Q: What surface does this minibinder cover on Mediator of RNA polymerase II transcription subunit 18, from Chaetothyriales?

The target is: MHEFALYGQVSRDDHHRTLQQLAGYTRMQPQETVEIHLVFKPRTPAGLDHLPSAGGSQGVMQQDVQKLKTMLNAGLFYLQLVGEVVPDKPKGTENDEDVAMSNGDGDHAESDRSADEKSAVRWSLDFKDTPEPGKQPVSTRLVSRISMTDGDFVRFLDNFGYEYVSRYIVVGSKFYDHDTTLFVHKVLRLSQISADEAVRDTSFLPNITELPELDGSGGYTIQASIDVVDGNNPELKERATRQLLALKEALKQAVDLTPGDRLSLDTRVPVTSTRTQ

The starting binder is: MNFDVDSIKNIEEVIEVMEEIVEENPDDDDGSVRLLRTLLIYLKINKGKLDPEYVISEFKIFLKAFLSR

Structure prediction before any mutation:
């Protein structure tokens, strides 16, 4: 899947006005969004640097190891577990009798096993490549989002050579226009705890507005994005590009949408030969 | 790709399934396959250091999610 995107900045003072302009443009109210981001970094495999040079009966094995090392170096990206906080119930449409009857019908047979409780945070394993090089009219990058409904993905990532680094919160407002998602958001800081604790921790939600911002300016980022399954298809690429550029033009009085800085979007990690454990 | 996920019994079978998926997707245009390729490399390098029972159980869960993407 490919992500086509444009980025902009929204000052704290312009935030409310920008949301009103986006609501008017999209003809929808903002969808409030809270995302929990757990960041993972690949470990440099300690044994890879200590493998013997070519010689004796292991000469073919050494060529295979060098191939694996080259492939691994090309694939050393940060990964994220991203948890979308799902509202208990959407207000105005799903507070009717059917939801109440559904909850009442069998609660005694099923001890507190609620789909809402298990989906209170919807986790995905997210990968994003570095954007394609060169001057592009929109930012384009390879992406993956794998929904995680079961299992211990923190332990999975640890076993597959990923080290937990940190967590942060993304809060913001989403709007939808044709194939485009518009997301006006800011990043909040949290205390650092273990990954196992972090995947279960929702204690910050009641006081989320009191959390310190990562960027002290108090500004917001706006992202306009389209996901395309076959982003190498010229027709689909051109359609996504055309929609985003039309959106850029339509919103130019509110926000300056640009492809952004490729280096600031880089998710790669340098390989180090001195890293042990 | 016709995998019986529940029939996987050892790390060697995990590797074979991952290799088959990677080989059937030679174009580097699927982010999930690129992620799978990275995980495969780590598994090959570290398989002697990993708990086989735990790797197999977690990989089965991941593979079901991957095939349903």
């Amino acid at each position: 899947m490919h992500e086509f995107a444009l980025y902009g900045q929204v000052s704290r003072d312009d935030h409310h006005r920008t949301l009103q302009q986006l609501a008017g443009y999209t003809r929808m109210q903002p969808q409030e969004t809270v995302e929990i981001h757990l960041v993972f970094k690949p470990r440099t495999p300690a044994g890879l640097d200590h493998l013997p040079s070519a010689g004796g009966s292991q000469g073919v094995m050494q060529q295979d190891v060098q191939k694996l090392k080259t492939m691994l170096n090309a694939g050393l990206f940060y990964l994220q577990l991203v948890g979308e906080v799902v509202p208990d119930k959407p207000k105005g449409t799903e507070n009717d009798e059917d939801v109440a009857m559904s909850n009442g019908d069998g609660d005694h047979a099923e001890s507190d096993r609620s789909a809402d409780e298990k989906s209170a945070v919807r986790w995905s394993l997210d990968f994003k490549d570095t954007p394609e090089p060169g001057k592009q009219p929109v930012s384009t990058r390879l992406v993956s989002r794998i929904s995680m409904t079961d299992g211990d993905f923190v332990r999975f990532l640890d076993n597959f050579g990923y080290e937990y680094v940190s967590r942060y919160i993304v809060v913001g407002s989403k709007f939808y226009d044709h194939d485009t998602t518009l997301f006006v958001h800011k990043v909040l800081r949290l205390s650092q705890i273990s990954a196992d604790e972090a995947v279960r921790d929702t204690s910050f939600l009641p006081n989320i507005t009191e959390l310190p911002e990562l960027d002290g300016s108090g500004g917001y980022t706006i992202q306009a994005s389209i996901d395309v399954v076959d982003g190498n298809n010229p027709e689909l690429k051109e359609r996504a590009t055309r929609q985003l550029l039309a959106l850029k033009e339509a919103l130019k009085q509110a926000v300056d949408l640009t492809p952004g800085d490729r280096l600031s979007l880089d998710t790669r990690v340098p390989v180090t030969s001195t890293r042990t454990q | 790709m016709n995998f019986d996920v529940d029939s996987i019994k050892n790390i060697e079978e995990v590797i074979e399934v991952m290799e088959e998926i990677v080989e059937e997707n030679p174009d580097d245009d699927d982010g999930s396959v690129r992620l799978l390729r990275t995980l495969l490399i780590y598994l090959k390098i570290n398989k002697g250091k990993l708990d086989p029972e735990y790797v197999i159980s977690e990989f089965k869960i991941f593979l079901k999610a991957f095939l349903s993407r």

A: Its second and third helices cover a hydrophobic patch of target helices and strands, including Leu125, Ile146, Phe156 and Phe160, bordered by charged and polar residues. All structures and binding effects here are computed, and would take experiments to confirm.

Q: What happens on changing the binder's arginine 37 to isoleucine and isoleucine 41 to glutamine?

A: Both original residues touch target Met71, and Ile41 also meets Leu68 and Leu72. The mutant is predicted to weaken binding. The replacements only graze the target, and binder Tyr42 loses its hydrogen bond to target Arg43's backbone. Lost packing may be responsible, though neither substitution is isolated.

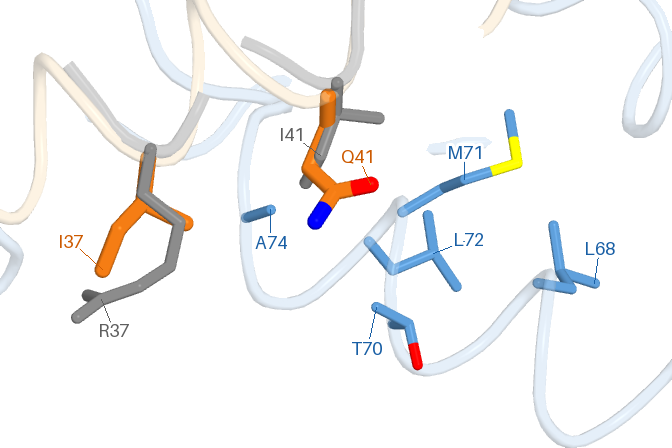
Arginine 37 to isoleucine and isoleucine 41 to glutamine near target Leu68 and Met71, with old side chains gray, new ones orange and target residues blue. These views use one predicted model apiece and draw its polar contacts as dashes; the discussion ignores those that don't recur across predictions.

Q: And tyrosine 54 to aspartate?

A: Tyr54, in the third helix, rests against target Arg155 and Asn159. This substitution is predicted to strengthen binding, so the mutant replaces the start as the reference, the design to build on and compare against. Asp54 forms a salt bridge with Arg155 and a hydrogen bond with Asn159, probably suiting this polar edge better than a ring.

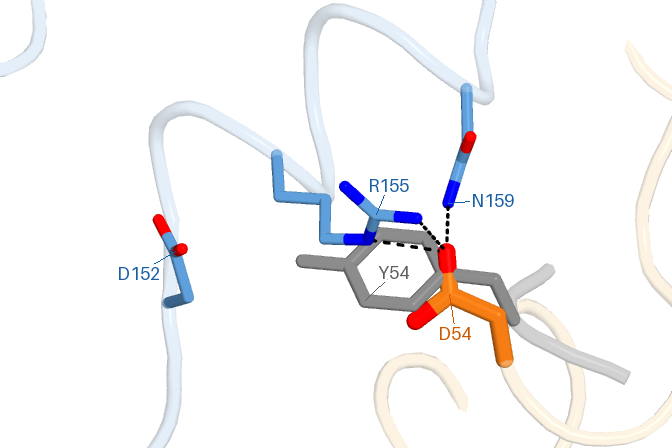
Tyrosine 54 to aspartate, beside target Arg155 and Asn159.

Q: What about phenylalanine 62 to arginine?

A: Phe62, further along that helix, sits among target Leu125, Ile146, Met148 and Phe156. Arginine is predicted to destabilize the complex greatly. No reliable pose emerges, but burying a charge among hydrophobic groups is a likely cost.

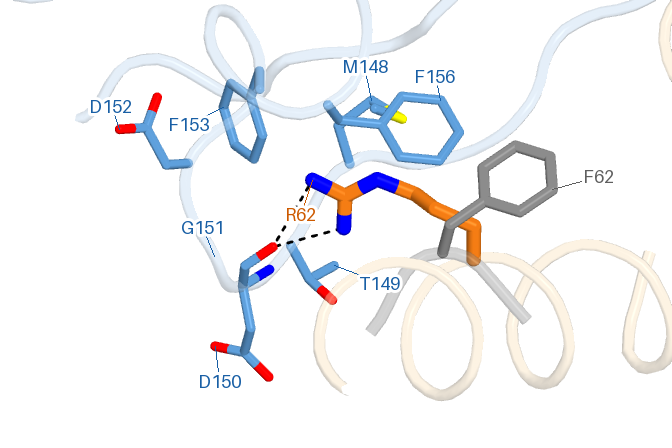
Phenylalanine 62 to arginine, with target Met148 and Phe156.

Q: Isoleucine 45 to leucine, with aspartate 54 to glutamate?

A: Ile45, in the second helix, touches target Pro45, while Asp54 engages Arg155 and Asn159. Predicted binding is essentially unchanged, so the reference stays. Leu45 adds target Leu68, and Glu54 keeps aspartate's interactions, suggesting that either acid serves.

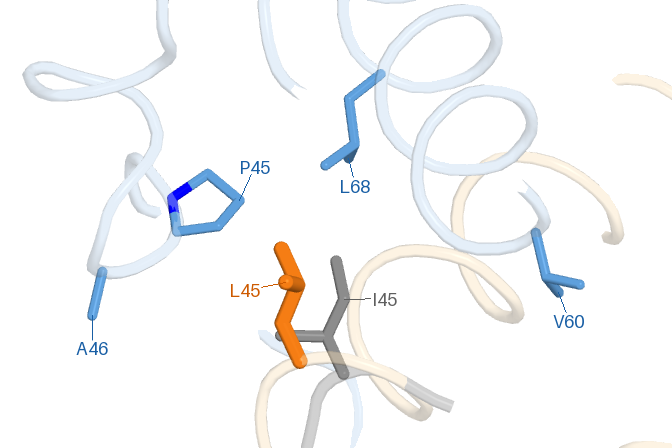
Isoleucine 45 to leucine, near target Pro45 and Leu68.

Q: Aspartate 29 to alanine, with leucine 43 to serine?

A: Asp29, in a loop, hydrogen-bonds to target Asn232, and Leu43, in the second helix, leans on target Phe160. The pair is predicted to weaken binding. Both smaller replacements scarcely reach the target, and either loss could matter.

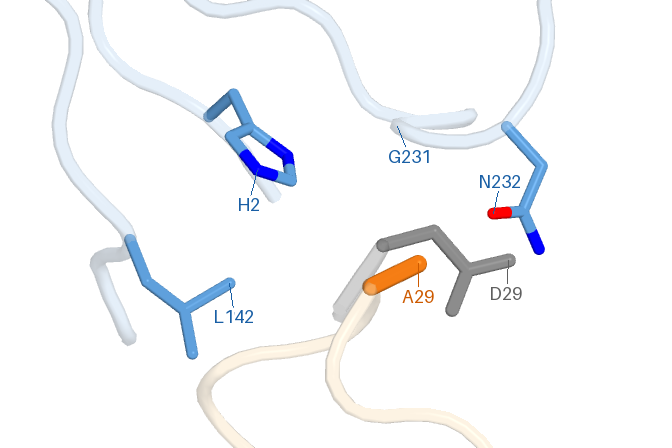
Aspartate 29 to alanine, near target Leu142 and Asn232.

Q: How do glycine 31 to threonine and glutamate 58 to tyrosine fare?

A: Gly31, in the second helix, skims the target around Leu142. Glu58, in the third, contacts target Phe156 and hydrogen-bonds to Asp152's backbone. This mutant is predicted to weaken binding sharply. Both replacements make packing contacts, but that hydrogen bond disappears and binder Arg34 leaves target Phe127 and Leu142. Crowding or losing the acid may explain it.

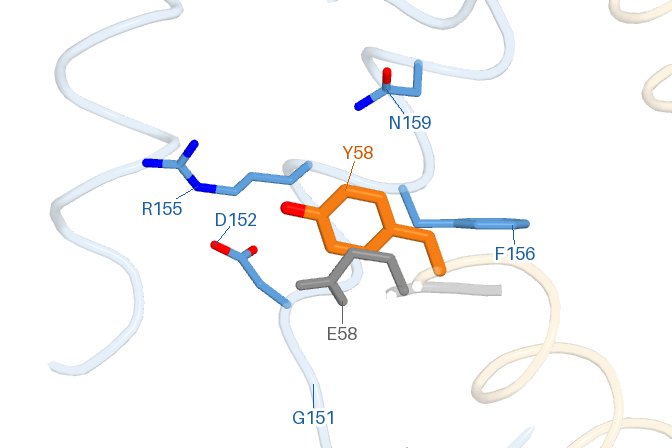
Glutamate 58 to tyrosine, with target Asp152, Arg155 and Phe156.

Q: Serine 32 to valine, with isoleucine 45 to leucine?

A: Ser32, early in the second helix, hydrogen-bonds to target Ser144, and Ile45 touches target Pro45. Together the substitutions are predicted to destabilize the complex severely. Val32 meets target Ile146 and bonds to Ser144 through its own backbone, while Leu45 trades Pro45 for Leu68. Losing the hydroxyl may hurt here, but these contacts hardly explain so large an effect.

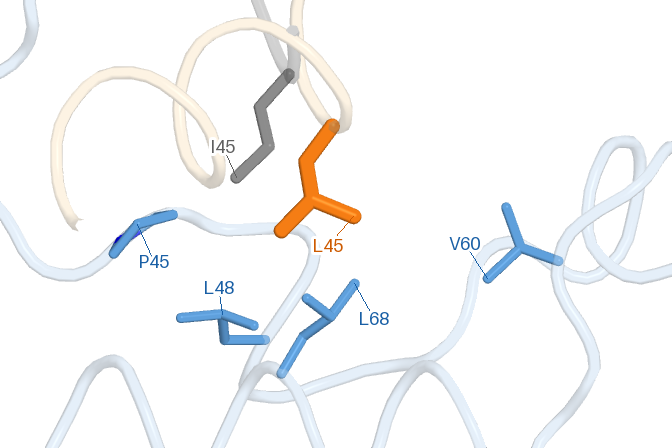
Isoleucine 45 to leucine, among target Pro45, Leu48 and Leu68.

Q: Arginine 37 to leucine, with valine 55 to glutamine?

A: In this reference Arg37 has no lasting target partner, and Val55, in the third helix, touches target Asn159. The combination is predicted to weaken binding. Leu37 brushes target Met71 and Gln55 hydrogen-bonds to Asn159, but binder Leu39 and Ile61 lose target Phe156 and Gly151 respectively. With other contacts gained, the cause is unclear.

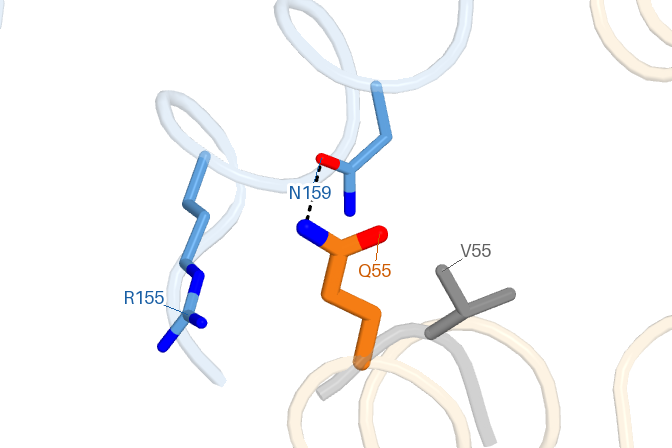
Valine 55 to glutamine, beside target Arg155 and Asn159.

Q: Leucine 39 to serine, with glutamate 58 to aspartate?

A: Leu39, midway along the second helix, contacts target Phe156, Phe160 and Tyr162, while Glu58 meets Asp152 and Phe156. The mutant is predicted to stabilize the complex and becomes the reference. Ser39 hydrogen-bonds to Phe160's backbone, and Asp58 forms a salt bridge with target Arg155. Together these may outweigh the lost hydrophobic contact.

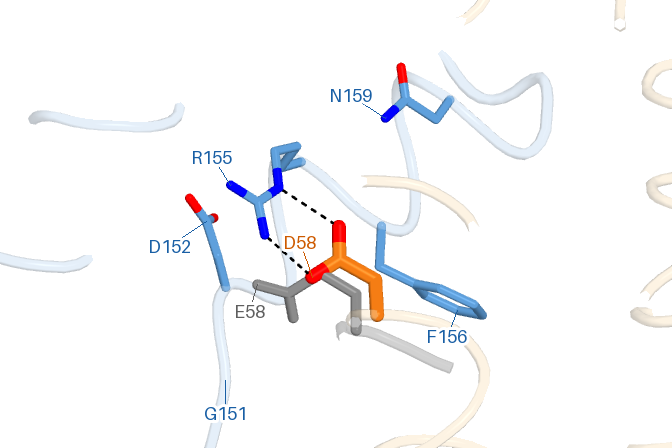
Glutamate 58 to aspartate, with target Arg155 and Phe156.

Q: What about serine 32 to valine with leucine 35 to methionine?

A: Ser32 now touches target Ile146, without its Ser144 bond, and nearby Leu35 meets target Leu79 and Tyr162. This pair is predicted to strengthen binding, and both enter the reference. Val32 keeps Ile146, while Met35 additionally reaches target Leu125 and Phe156, perhaps filling room left by Leu39. Valine may be acceptable now because no hydroxyl bond to the target is sacrificed.

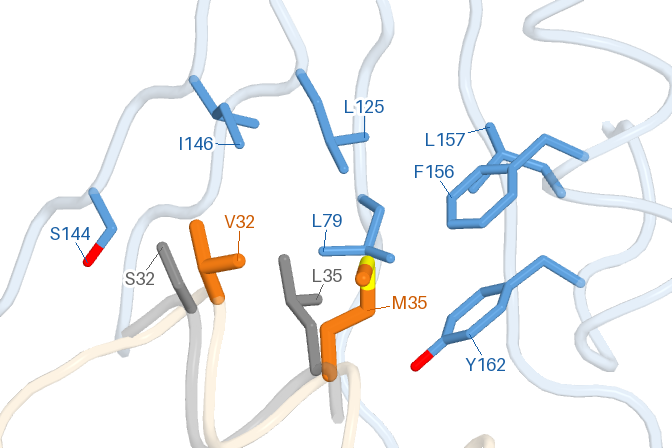
Serine 32 to valine and leucine 35 to methionine, with target Leu125, Ile146 and Phe156.

Q: Aspartate 29 to tryptophan, with phenylalanine 66 to tyrosine?

A: Asp29 now only grazes target Met1 and Leu142, and Phe66, in the third helix, rests on target Ile146. The mutant is predicted to destabilize the complex. Trp29 finds little contact and Tyr66 keeps Ile146, but the binder shifts, and its Met35 exchanges target Leu125 and Phe156 for Phe77 and Phe127, possibly a poorer fit.

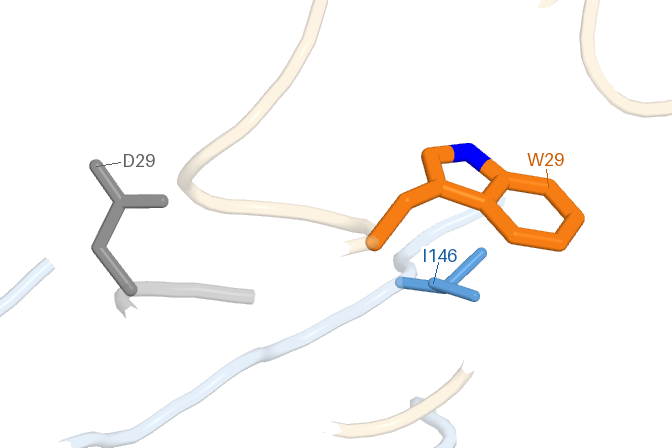
Aspartate 29 to tryptophan, with target Ile146 and the old binder overlaid on the new pose.

Q: Isoleucine 41 to leucine?

A: Ile41 now contacts target Leu68. Predicted binding stays about level, and the reference stands. Leu41 also reaches target Asp64 and Lys67, apparently without benefit.

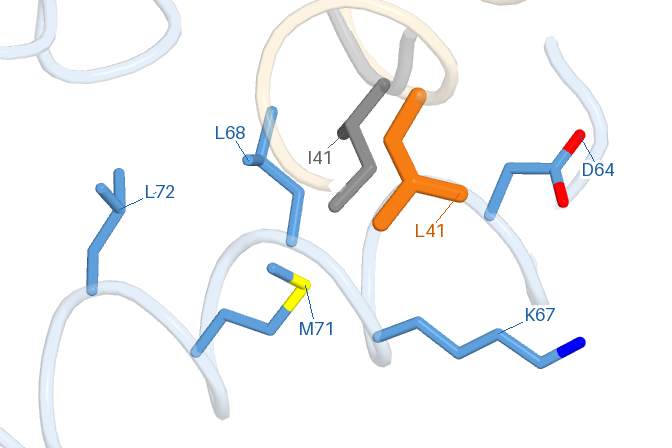
Isoleucine 41 to leucine, near target Asp64, Lys67 and Leu68.

Q: And isoleucine 41 to threonine?

A: Starting from that same Leu68 contact, the substitution is predicted to leave stability much as it is, and is not kept. Thr41 still touches Leu68, suggesting that this contact needs no large hydrophobic side chain.

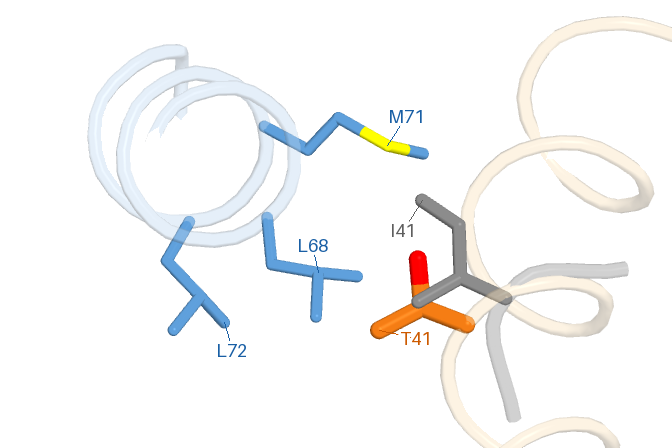
Isoleucine 41 to threonine, near target Leu68, Met71 and Leu72.

Q: Aspartate 29 to glutamate, with arginine 34 to valine?

A: Asp29 makes only glancing contact, while Arg34, in the second helix, lies against target Phe77 and Phe127 and pairs with Asp129. Predicted binding hardly changes, so the reference remains. Glu29 stays peripheral, and Val34 keeps both aromatic contacts. The salt bridge may be dispensable, or offset by a new hydrogen bond from binder Asp30 to target Ser144.

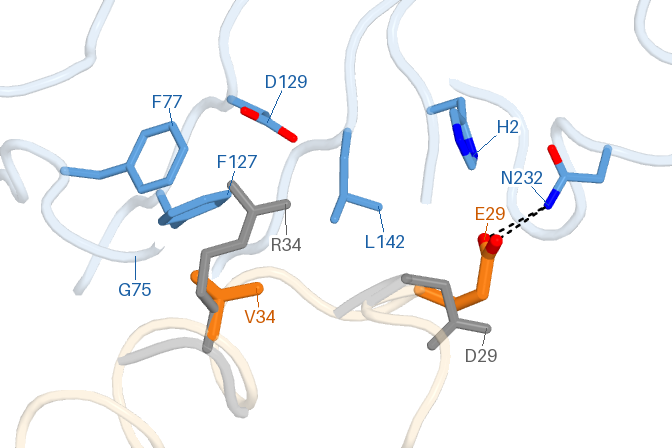
Aspartate 29 to glutamate and arginine 34 to valine, with target Phe77, Phe127 and Asp129.

Q: Which design comes out best overall?

A: The one carrying Val32, Met35, Ser39, Asp54 and Asp58, which together are predicted to strengthen binding greatly over the start.

Its sequence is: MNFDVDSIKNIEEVIEVMEEIVEENPDDDDGVVRMLRTSLIYLKINKGKLDPEDVISDFKIFLKAFLSR

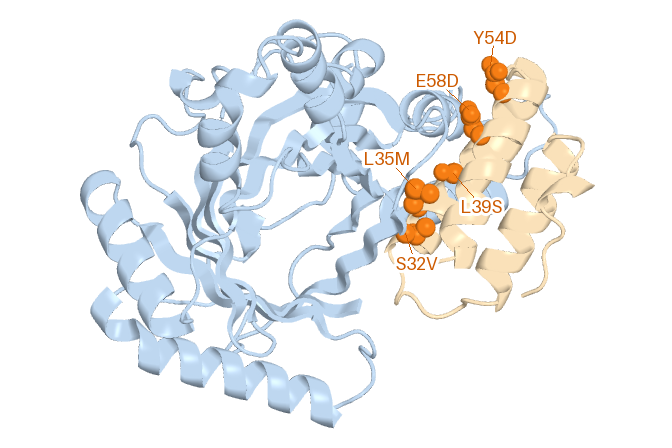
The final complex, with the target pale blue, the binder pale orange and side chains differing from the start as orange spheres.

Q: What does this target want from a binder?

A: The predictions favor a hydrophobic center with well-matched polar partners. Binder Met35 and Phe62 cover target Leu125, Ile146 and Phe156, while binder Tyr42, Leu43 and Phe59 surround target Phe160. Acids at binder positions 54 and 58 pair with target Arg155, and a small hydroxyl at 39 bonds to Phe160's backbone, although only position 54's gain is isolated. Position 41 accepts leucine or threonine. The predictions disfavor arginine at 62 and, less certainly because the substitutions come paired, added bulk at 31 and 58 or a small polar residue at 43.